# Side-chain replacements in a minibinder against a Streptomyces restriction endonuclease

The binder covered a largely helical surface of a Streptomyces restriction endonuclease, where nonpolar side chains lay among polar and charged ones. The 79-residue minibinder met this surface mainly with its third and fourth helices. All structures and binding effects described here were computed, and none was measured experimentally.

Target sequence: MTRIPQQIIREAIMAKWAEEIGPEAARVKALSDLQAGAVPPWQQKEISLTSYLVRKRLRDELPEPEKEGGRLYVLGFQGLRAVVKVGSTAAPERQFEKYETQARNLGYALVDGWVSAPVGTRSEAYRLEAMVLTNLHLFLNGHIDGGRIFEWFHGHDFEQIRQLVENPTELLHLTLERALARRSSRLTHLGAAAAAPLGTAIR

Starting binder sequence: MLEKIKELSKDYSKENVEELLKYAEEMLKNPKKYSKEELEDVLSILNEVLLNGVDDDMELNKKIKKVVKKFYIAIMSGR

Backbone model:
């Protein structure tokens, strides 16, 4: 099948919106649809504007901006699909600019973000990041495709991941509950005559 | 291996964590030898190590993260 040229697709989208809601509202809608990933990657100018506004908000709303230290962060990107990055940094402004540039080169807009207050030294933040990433994968393992790129979560909801990263104690609790539920289900089967050693029995 | 890992996890000294990681890495040489539950138990212990901390040793924490990632992959690769 011959692919429809991107320019024709863009022109059709803009014409439809301009007819329905007027040209300025159509421009606003196109920016909103880019944020949602509905706009083709060739609209790089709109990607740059969206990403700039998010980075500006993250800079302007940085918690305890005068304090040095490592921070946790979550960045939401949108292109053909949603991608969420979880990480840590002592230099959030430089770090977010770096990832925004990489994402833009791949046709992804930075559409959301969150950054913590300093959680400790850079090393302590790295340790907390490792713990959070481990438990995110354990808790979200029903969303299987995300585990191959450890710091990146494909197809997952930004707000869900952000809330878990912001609340590490709750994340640990949810992970423990899931592990106990899994083990309880397996223990129910022990009376059905598995010969496996007790204590660690899995069929 | 799991019993030695459990013993070493009672005290989060740098030496105990380093030795614990050696046993964990040995398990990863043939993860099919162990049940998913046994692999999850080790991953849970590594979580406790990360939570309680070997203080400011960035290199050790990087190694722990790498081992954690390998255990996660081993647990999931059987699906």
């Amino acid at each position: 099948m011959t692919r429809i040229p991107q320019q024709i697709i863009r022109e059709a989208i803009m014409a439809k919106w301009a007819e329905e809601i007027g040209p300025e509202a159509a421009r606003v809608k196109a920016l909103s649809d880019l944020q949602a990933g509905a706009v083709p990657p060739w609209q790089q100018k709109e990607i740059s504007l969206t990403s700039y506004l998010v980075r500006k908000r993250l800079r302007d709303e940085l918690p305890e901006p005068e304090k040095e230290g490592g921070r946790l962060y979550v960045l939401g990107f949108q292109g053909l699909r949603a991608v969420v990055k979880v990480g840590s940094t002592a230099a959030p402004e430089r770090q977010f600019e770096k990832y925004e540039t990489q994402a833009r080169n791949l046709g992804y807009a930075l559409v959301d973000g969150w950054v913590s207050a300093p959680v400790g030294t850079r090393s302590e933040a790295y340790r907390l990041e490792a713990m959070v990433l481990t438990n995110l994968h354990l808790f979200l393992n029903g969303h299987i495709d995300g585990g191959r790129i450890f710091e990146w979560f494909h197809g997952h909801d930004f707000e869900q991941i952000r809330q878990l990263v912001e609340n590490p104690t709750e994340l640990l609790h949810l992970t423990l509950e899931r592990a106990l539920a899994r083990r309880s289900s397996r223990l129910t089967h022990l009376g059905a005559a598995a010969a496996a050693p007790l204590g660690t029995a899995i069929r | 291996m799991l019993e030695k890992i459990k013993e070493l996890s009672k005290d989060y000294s740098k030496e105990n964590v380093e030795e614990l990681l050696k046993y964990a890495e040995e398990m990863l040489k043939n993860p099919k030898k162990y049940s998913k539950e046994e692999l999850e138990d080790v991953l849970s212990i590594l979580n406790e190590v990360l939570l309680n901390g070997v203080d400011d040793d960035m290199e050790l924490n990087k190694k722990i993260k790498k081992v954690v990632k390998k255990f996660y992959i081993a647990i999931m690769s059987g699906r």

## E37W/N47K/D56L

In the starting binder, Glu37 lay against target Arg183, Asn47 hydrogen-bonded to Asn135, and loop residue Asp56 grazed Ser123. The E37W/N47K/D56L mutant scored far below the start. It could not be placed reliably on the target, and no single replacement could be blamed.

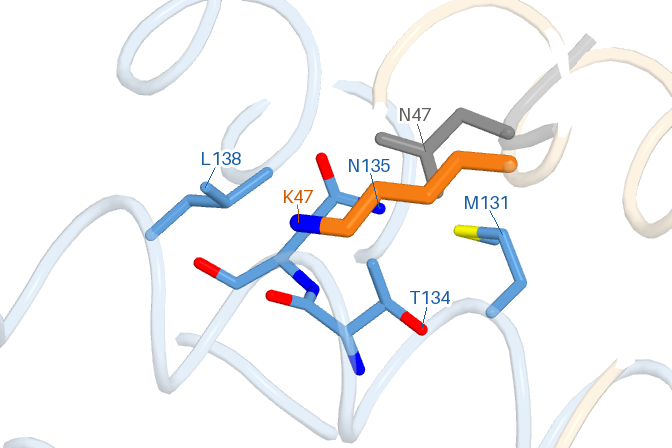
N47K overlaid on the earlier pose near Met131, Thr134, Asn135 and Leu138, with the old side chain gray, the new one orange and target residues blue. Each close-up shows one of several predicted models, with close polar atoms joined by dashes; some don't hold up in repeat predictions, and the text doesn't count them.

## R79M

R79M replaced the binder's terminal arginine, which only brushed target Ile144. Predicted binding was essentially unchanged, and the starting design remained the current lead. Met79 made no lasting contact, suggesting that this position contributed little.

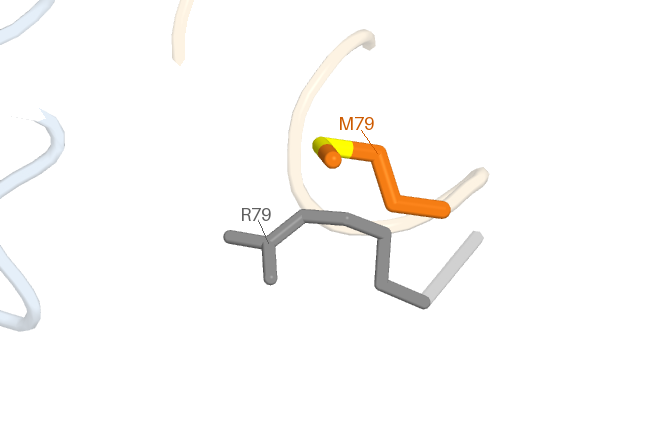
R79M, with the old binder overlaid on the new pose and no target residue near enough to draw.

## N61H

Asn61, on binder helix 4, rested against target Arg127. N61H was predicted to strengthen binding and became the current lead. His61 kept that contact, packed against Ser123 and hydrogen-bonded to its side chain and backbone, while binder Asp56 gained a hydrogen bond to Thr121. The imidazole ring probably helped by combining a flat packing face with well-placed polar atoms.

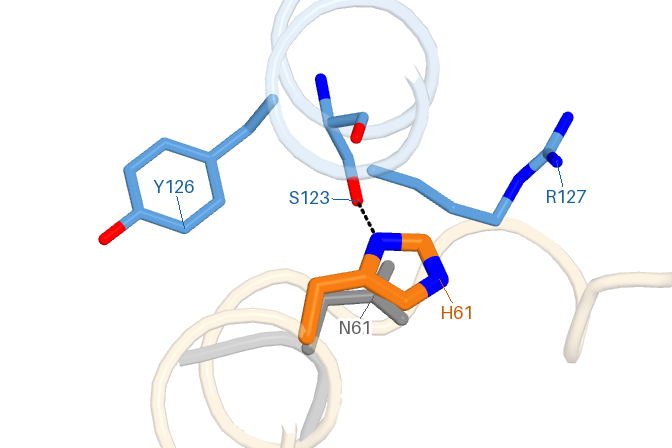
N61H beside target Ser123, Tyr126 and Arg127.

## S44F

S44F put an aromatic ring on binder helix 3, where Ser44 had no persistent target contact. The mutant scored below the current lead and was set aside. Phe44 nevertheless packed against target Leu172, Thr175, Leu176, Ala179 and Leu198, and binder Glu40 gained a salt bridge to Arg183. These contacts did not explain the decline.

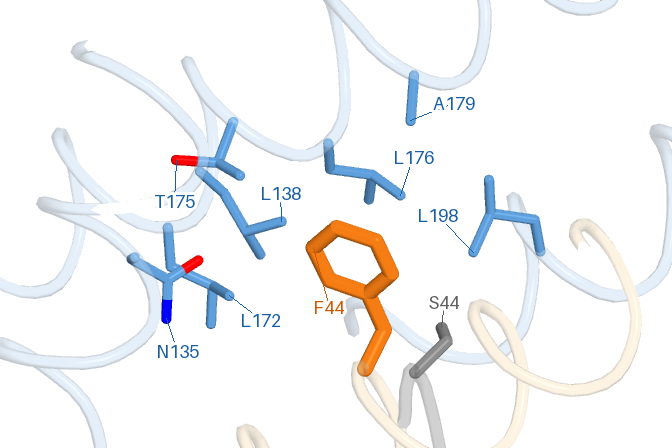
S44F with target residues including Leu172, Thr175, Leu176, Ala179 and Leu198.

## E37D/S44F/N47S

Here S44F was combined with shortening binder Glu37, then salt-bridged to target Arg186, and Asn47, hydrogen-bonded to Asn135. The mutant was expected to be a stronger binder, and all three replacements were carried forward. Asp37 paired with Arg183 and Arg186, Ser47 retained the bond to Asn135, and Phe44 packed against Leu138, Thr175, Leu176 and Ala179. The shorter neighbors may have let the ring settle differently, although their separate contributions were unresolved.

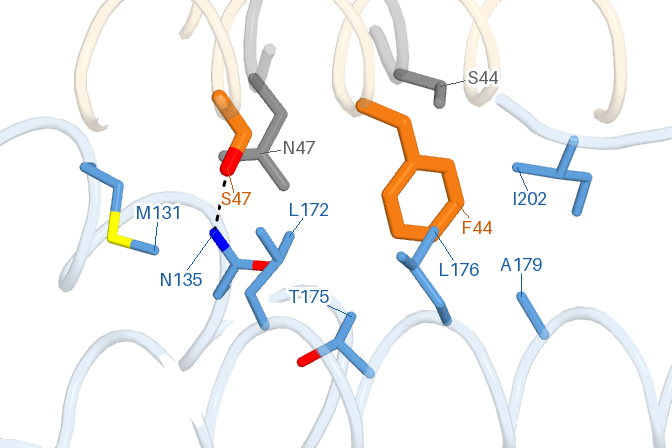
S44F/N47S near target Met131, Asn135, Thr175, Leu176 and Ala179.

## E40G

In the current lead, Glu40 formed salt bridges with target Arg182 and Arg183. E40G was predicted to weaken binding greatly, and no dependable pose emerged. Glycine removed the carboxylate and is also a poor helix former, so both lost charge pairing and a less stable helix 3 were plausible causes.

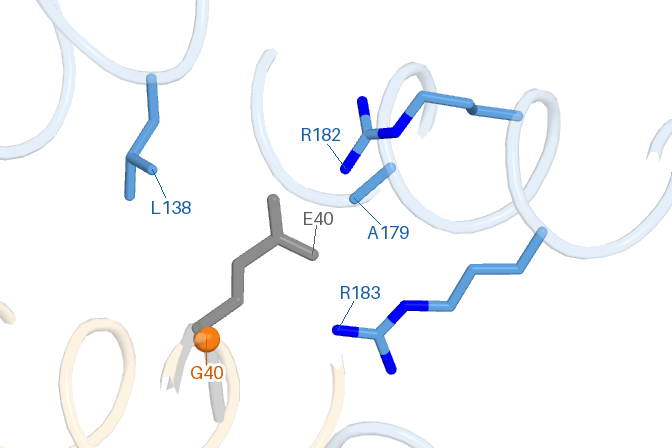
E40G overlaid on the earlier pose near target Leu138, Ala179, Arg182 and Arg183.

## F44A/M58H

F44A/M58H altered binder Phe44, seated against target Leu138, Thr175, Leu176 and Ala179, and Met58, which contacted Ser123 and Tyr126. This pair scored far below the current lead. Ala44 scarcely reached Leu138, and the Glu40 bridge to Arg183 disappeared. His58 preserved the packing but lacked the backbone hydrogen bond to Ser123. Emptying the nonpolar patch seemed the likelier cause, though it was not tested alone.

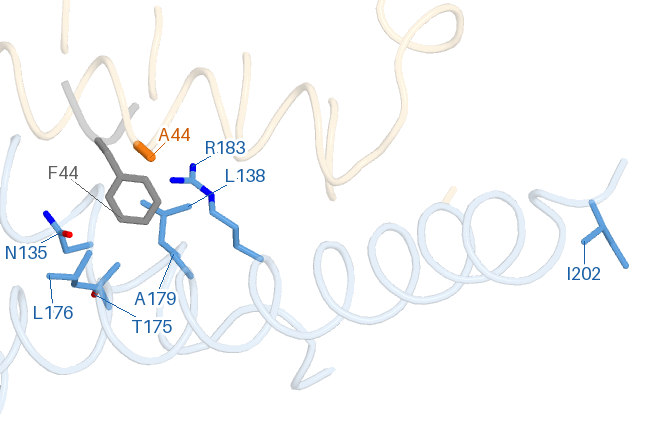
F44A near target Leu138, Thr175, Leu176 and Ala179.

## H61Q

Binder His61 hydrogen-bonded to target Ser123 and lay against Tyr126 and Arg127. With H61Q, a weaker binder was expected, so histidine stayed. Gln61 maintained the packing but, like the original asparagine, made no hydrogen bond to Ser123. Polarity alone was apparently insufficient without the ring's geometry.

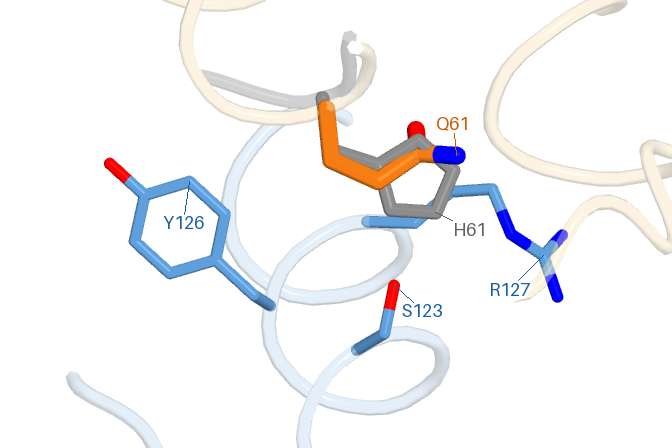
H61Q beside target Ser123, Tyr126 and Arg127.

## F44N/K65H

F44N/K65H replaced the binder's Phe44, on the Leu138 and Leu176 patch, together with Lys65, which crossed target Tyr126, Ala130 and Phe150 and paired with Glu129 and Glu151. The mutant fell far below the current lead in score and had no reliable pose. Asparagine is poorly suited to nonpolar packing, and histidine lacks lysine's reach and dependable charge, so either could have been responsible.

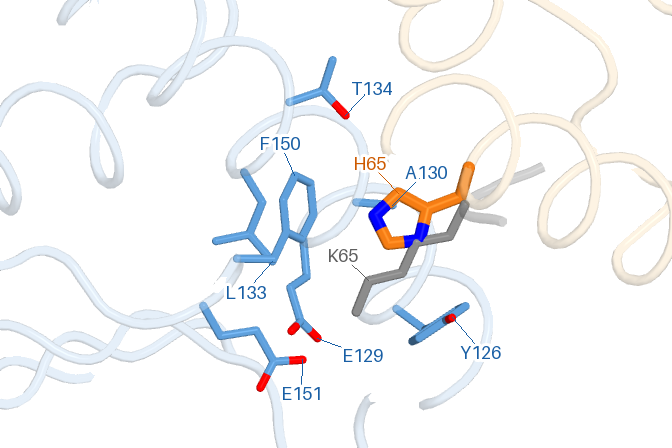
K65H among target residues including Tyr126, Glu129, Phe150 and Glu151.

## I64L/V68S

On binder helix 4, Ile64 had no stable target contact, whereas Val68 packed against Thr134 and Phe150. I64L/V68S scored above the current lead and took its place. Leu64 still did not engage the target, and Ser68 only skimmed Thr134. Elsewhere, binder Leu51 gained packing with Pro168 and Thr169, and Met58 with Arg122. A small shift in seating may have produced the benefit, which could not be assigned to either replacement.

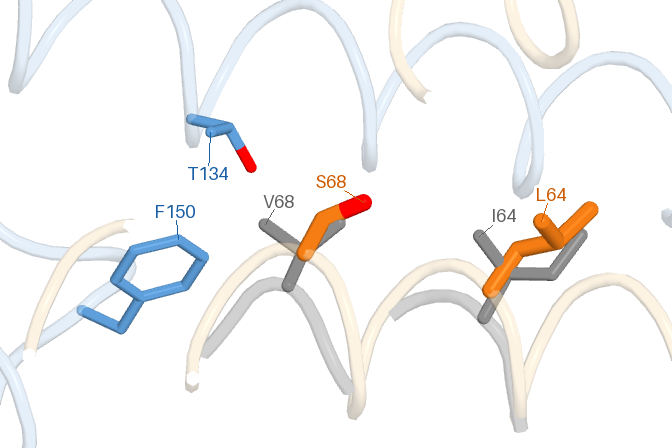
I64L/V68S with target Thr134 and Phe150.

## L51Q/K69R

Binder Leu51 touched target Met131, Pro168 and Thr169 and made a backbone hydrogen bond to Arg127. Lys69 lay on Phe150 and bonded to the Gly147 backbone. L51Q/K69R scored about level with the current lead and was not retained. Gln51 packed against Met131 and Leu172, and Arg69 stayed on Phe150, but neither kept its predecessor's hydrogen bond. Their long side chains perhaps preserved enough packing to compensate.

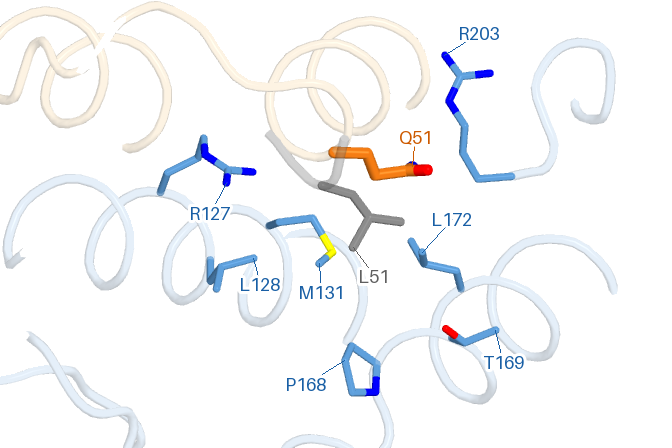
L51Q near target Arg127, Met131, Pro168, Thr169 and Leu172.

## E40G/E48F

This mutant combined E40G, removing the binder's partner for target Arg182 and Arg183, with E48F, at a glutamate that just reached Leu172. It was expected to be a much weaker binder, and its placement was uncertain. Because E40G alone had behaved similarly, little could be inferred about Phe48.

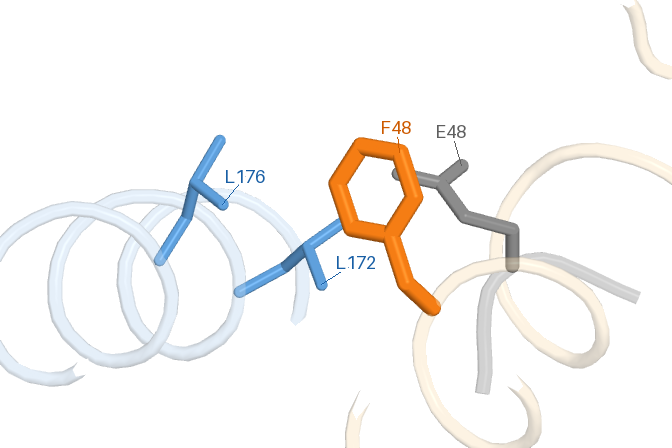
E48F beside target Leu172 and Leu176.

## D41E/D56A

Binder Asp41 formed a salt bridge with target Arg183, and Asp56 hydrogen-bonded to Thr121 and Ser123. D41E/D56A was predicted to weaken binding and was dropped. Glu41 made only marginal contact despite keeping the charge, and Ala56 had no steady partner. Binder Asp55 also came close to the like-charged Glu124. Lost polar contacts and this repulsion may all have contributed.

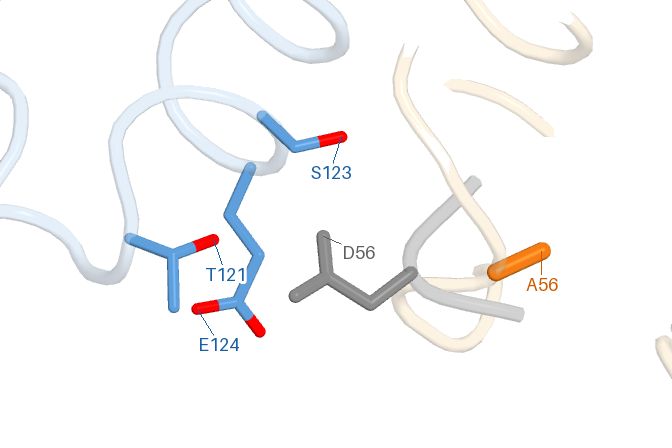
D56A near target Thr121, Ser123 and Glu124.

## D41Q/E48A

D41Q neutralized the binder aspartate paired with target Arg183, while E48A trimmed a side chain at the fringe of Leu172. The mutant scored far below the current lead. Gln41 lost steady contact, and binder Asp37 lost its backbone hydrogen bond to Arg183 and its bridge to Arg186. Ala48 remained peripheral, so disruption around the arginines was the more probable explanation.

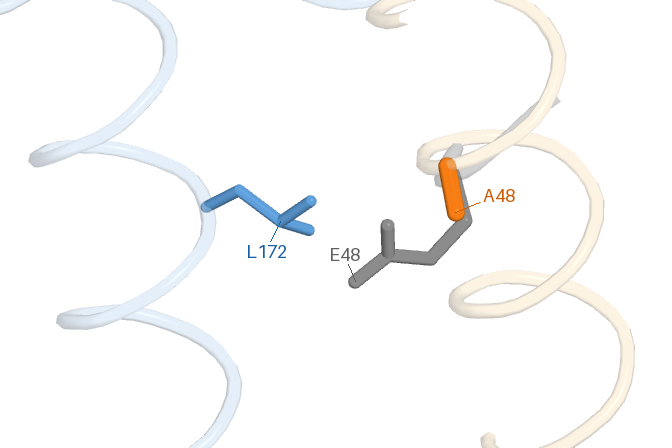
E48A beside target Leu172.

## L51D/V54P/K65R

L51D/V54P/K65R changed three binder residues: Leu51, against target Met131, Pro168 and Thr169; Val54, lightly touching Arg127; and Lys65, paired with Glu129 and Glu151. A large loss of binding was predicted, with no trustworthy pose. A carboxylate on a mostly nonpolar surface, a proline constraining the loop or a bulkier cation could each have interfered.

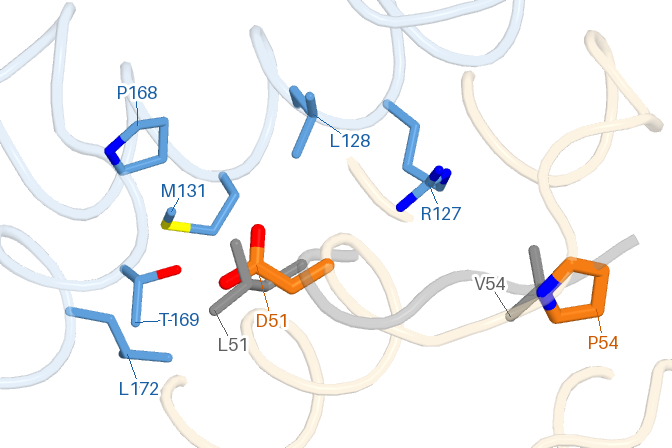
L51D/V54P overlaid on the earlier pose near target Arg127, Met131, Pro168 and Thr169.

## The final design and the preferences of the target

The best design carried E37D/S44F/N47S/N61H/I64L/V68S. It scored far above the start, and its interface was modelled with confidence.

Final binder sequence: MLEKIKELSKDYSKENVEELLKYAEEMLKNPKKYSKDELEDVLFILSEVLLNGVDDDMELHKKLKKVSKKFYIAIMSGR

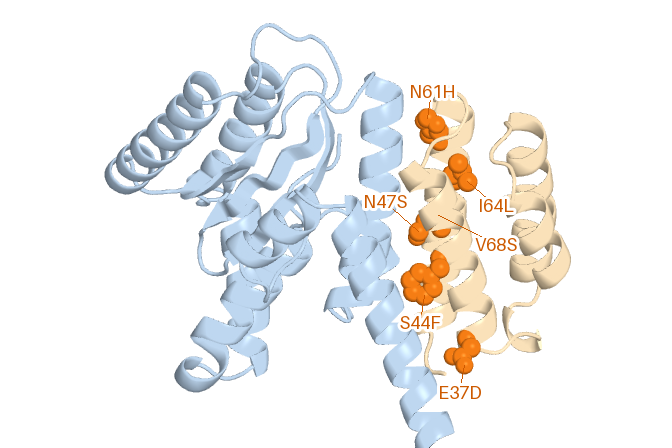
The final complex, with the target pale blue, the binder pale orange and side chains differing from the start as orange spheres.

On binder helix 3, the predictions favored acidic Asp37, Glu40 and Asp41 facing target Arg182, Arg183 and Arg186. Phe44 suited the patch around Leu138 and Leu176, but its benefit appeared only alongside Asp37 and Ser47, the latter bonding to Asn135. Binder Leu43, Leu50 and Leu51 supplied nonpolar cover from Ala130 to Leu138.

In the loop and helix 4, the favored arrangement placed Asp56 and His61 within hydrogen-bonding reach of target Ser123, Met58 against Tyr126, and Lys65 opposite Glu129 and Glu151. Leu64 and the small Ser68 were favored as a pair, while position 79 appeared to matter little.

The predictions argued most directly against glycine at binder position 40 and glutamine at 61. Evidence from combined replacements also discouraged lengthening or neutralizing Asp41, shrinking Phe44, removing the Asp56 carboxylate, placing a negative charge at 51 or replacing Lys65.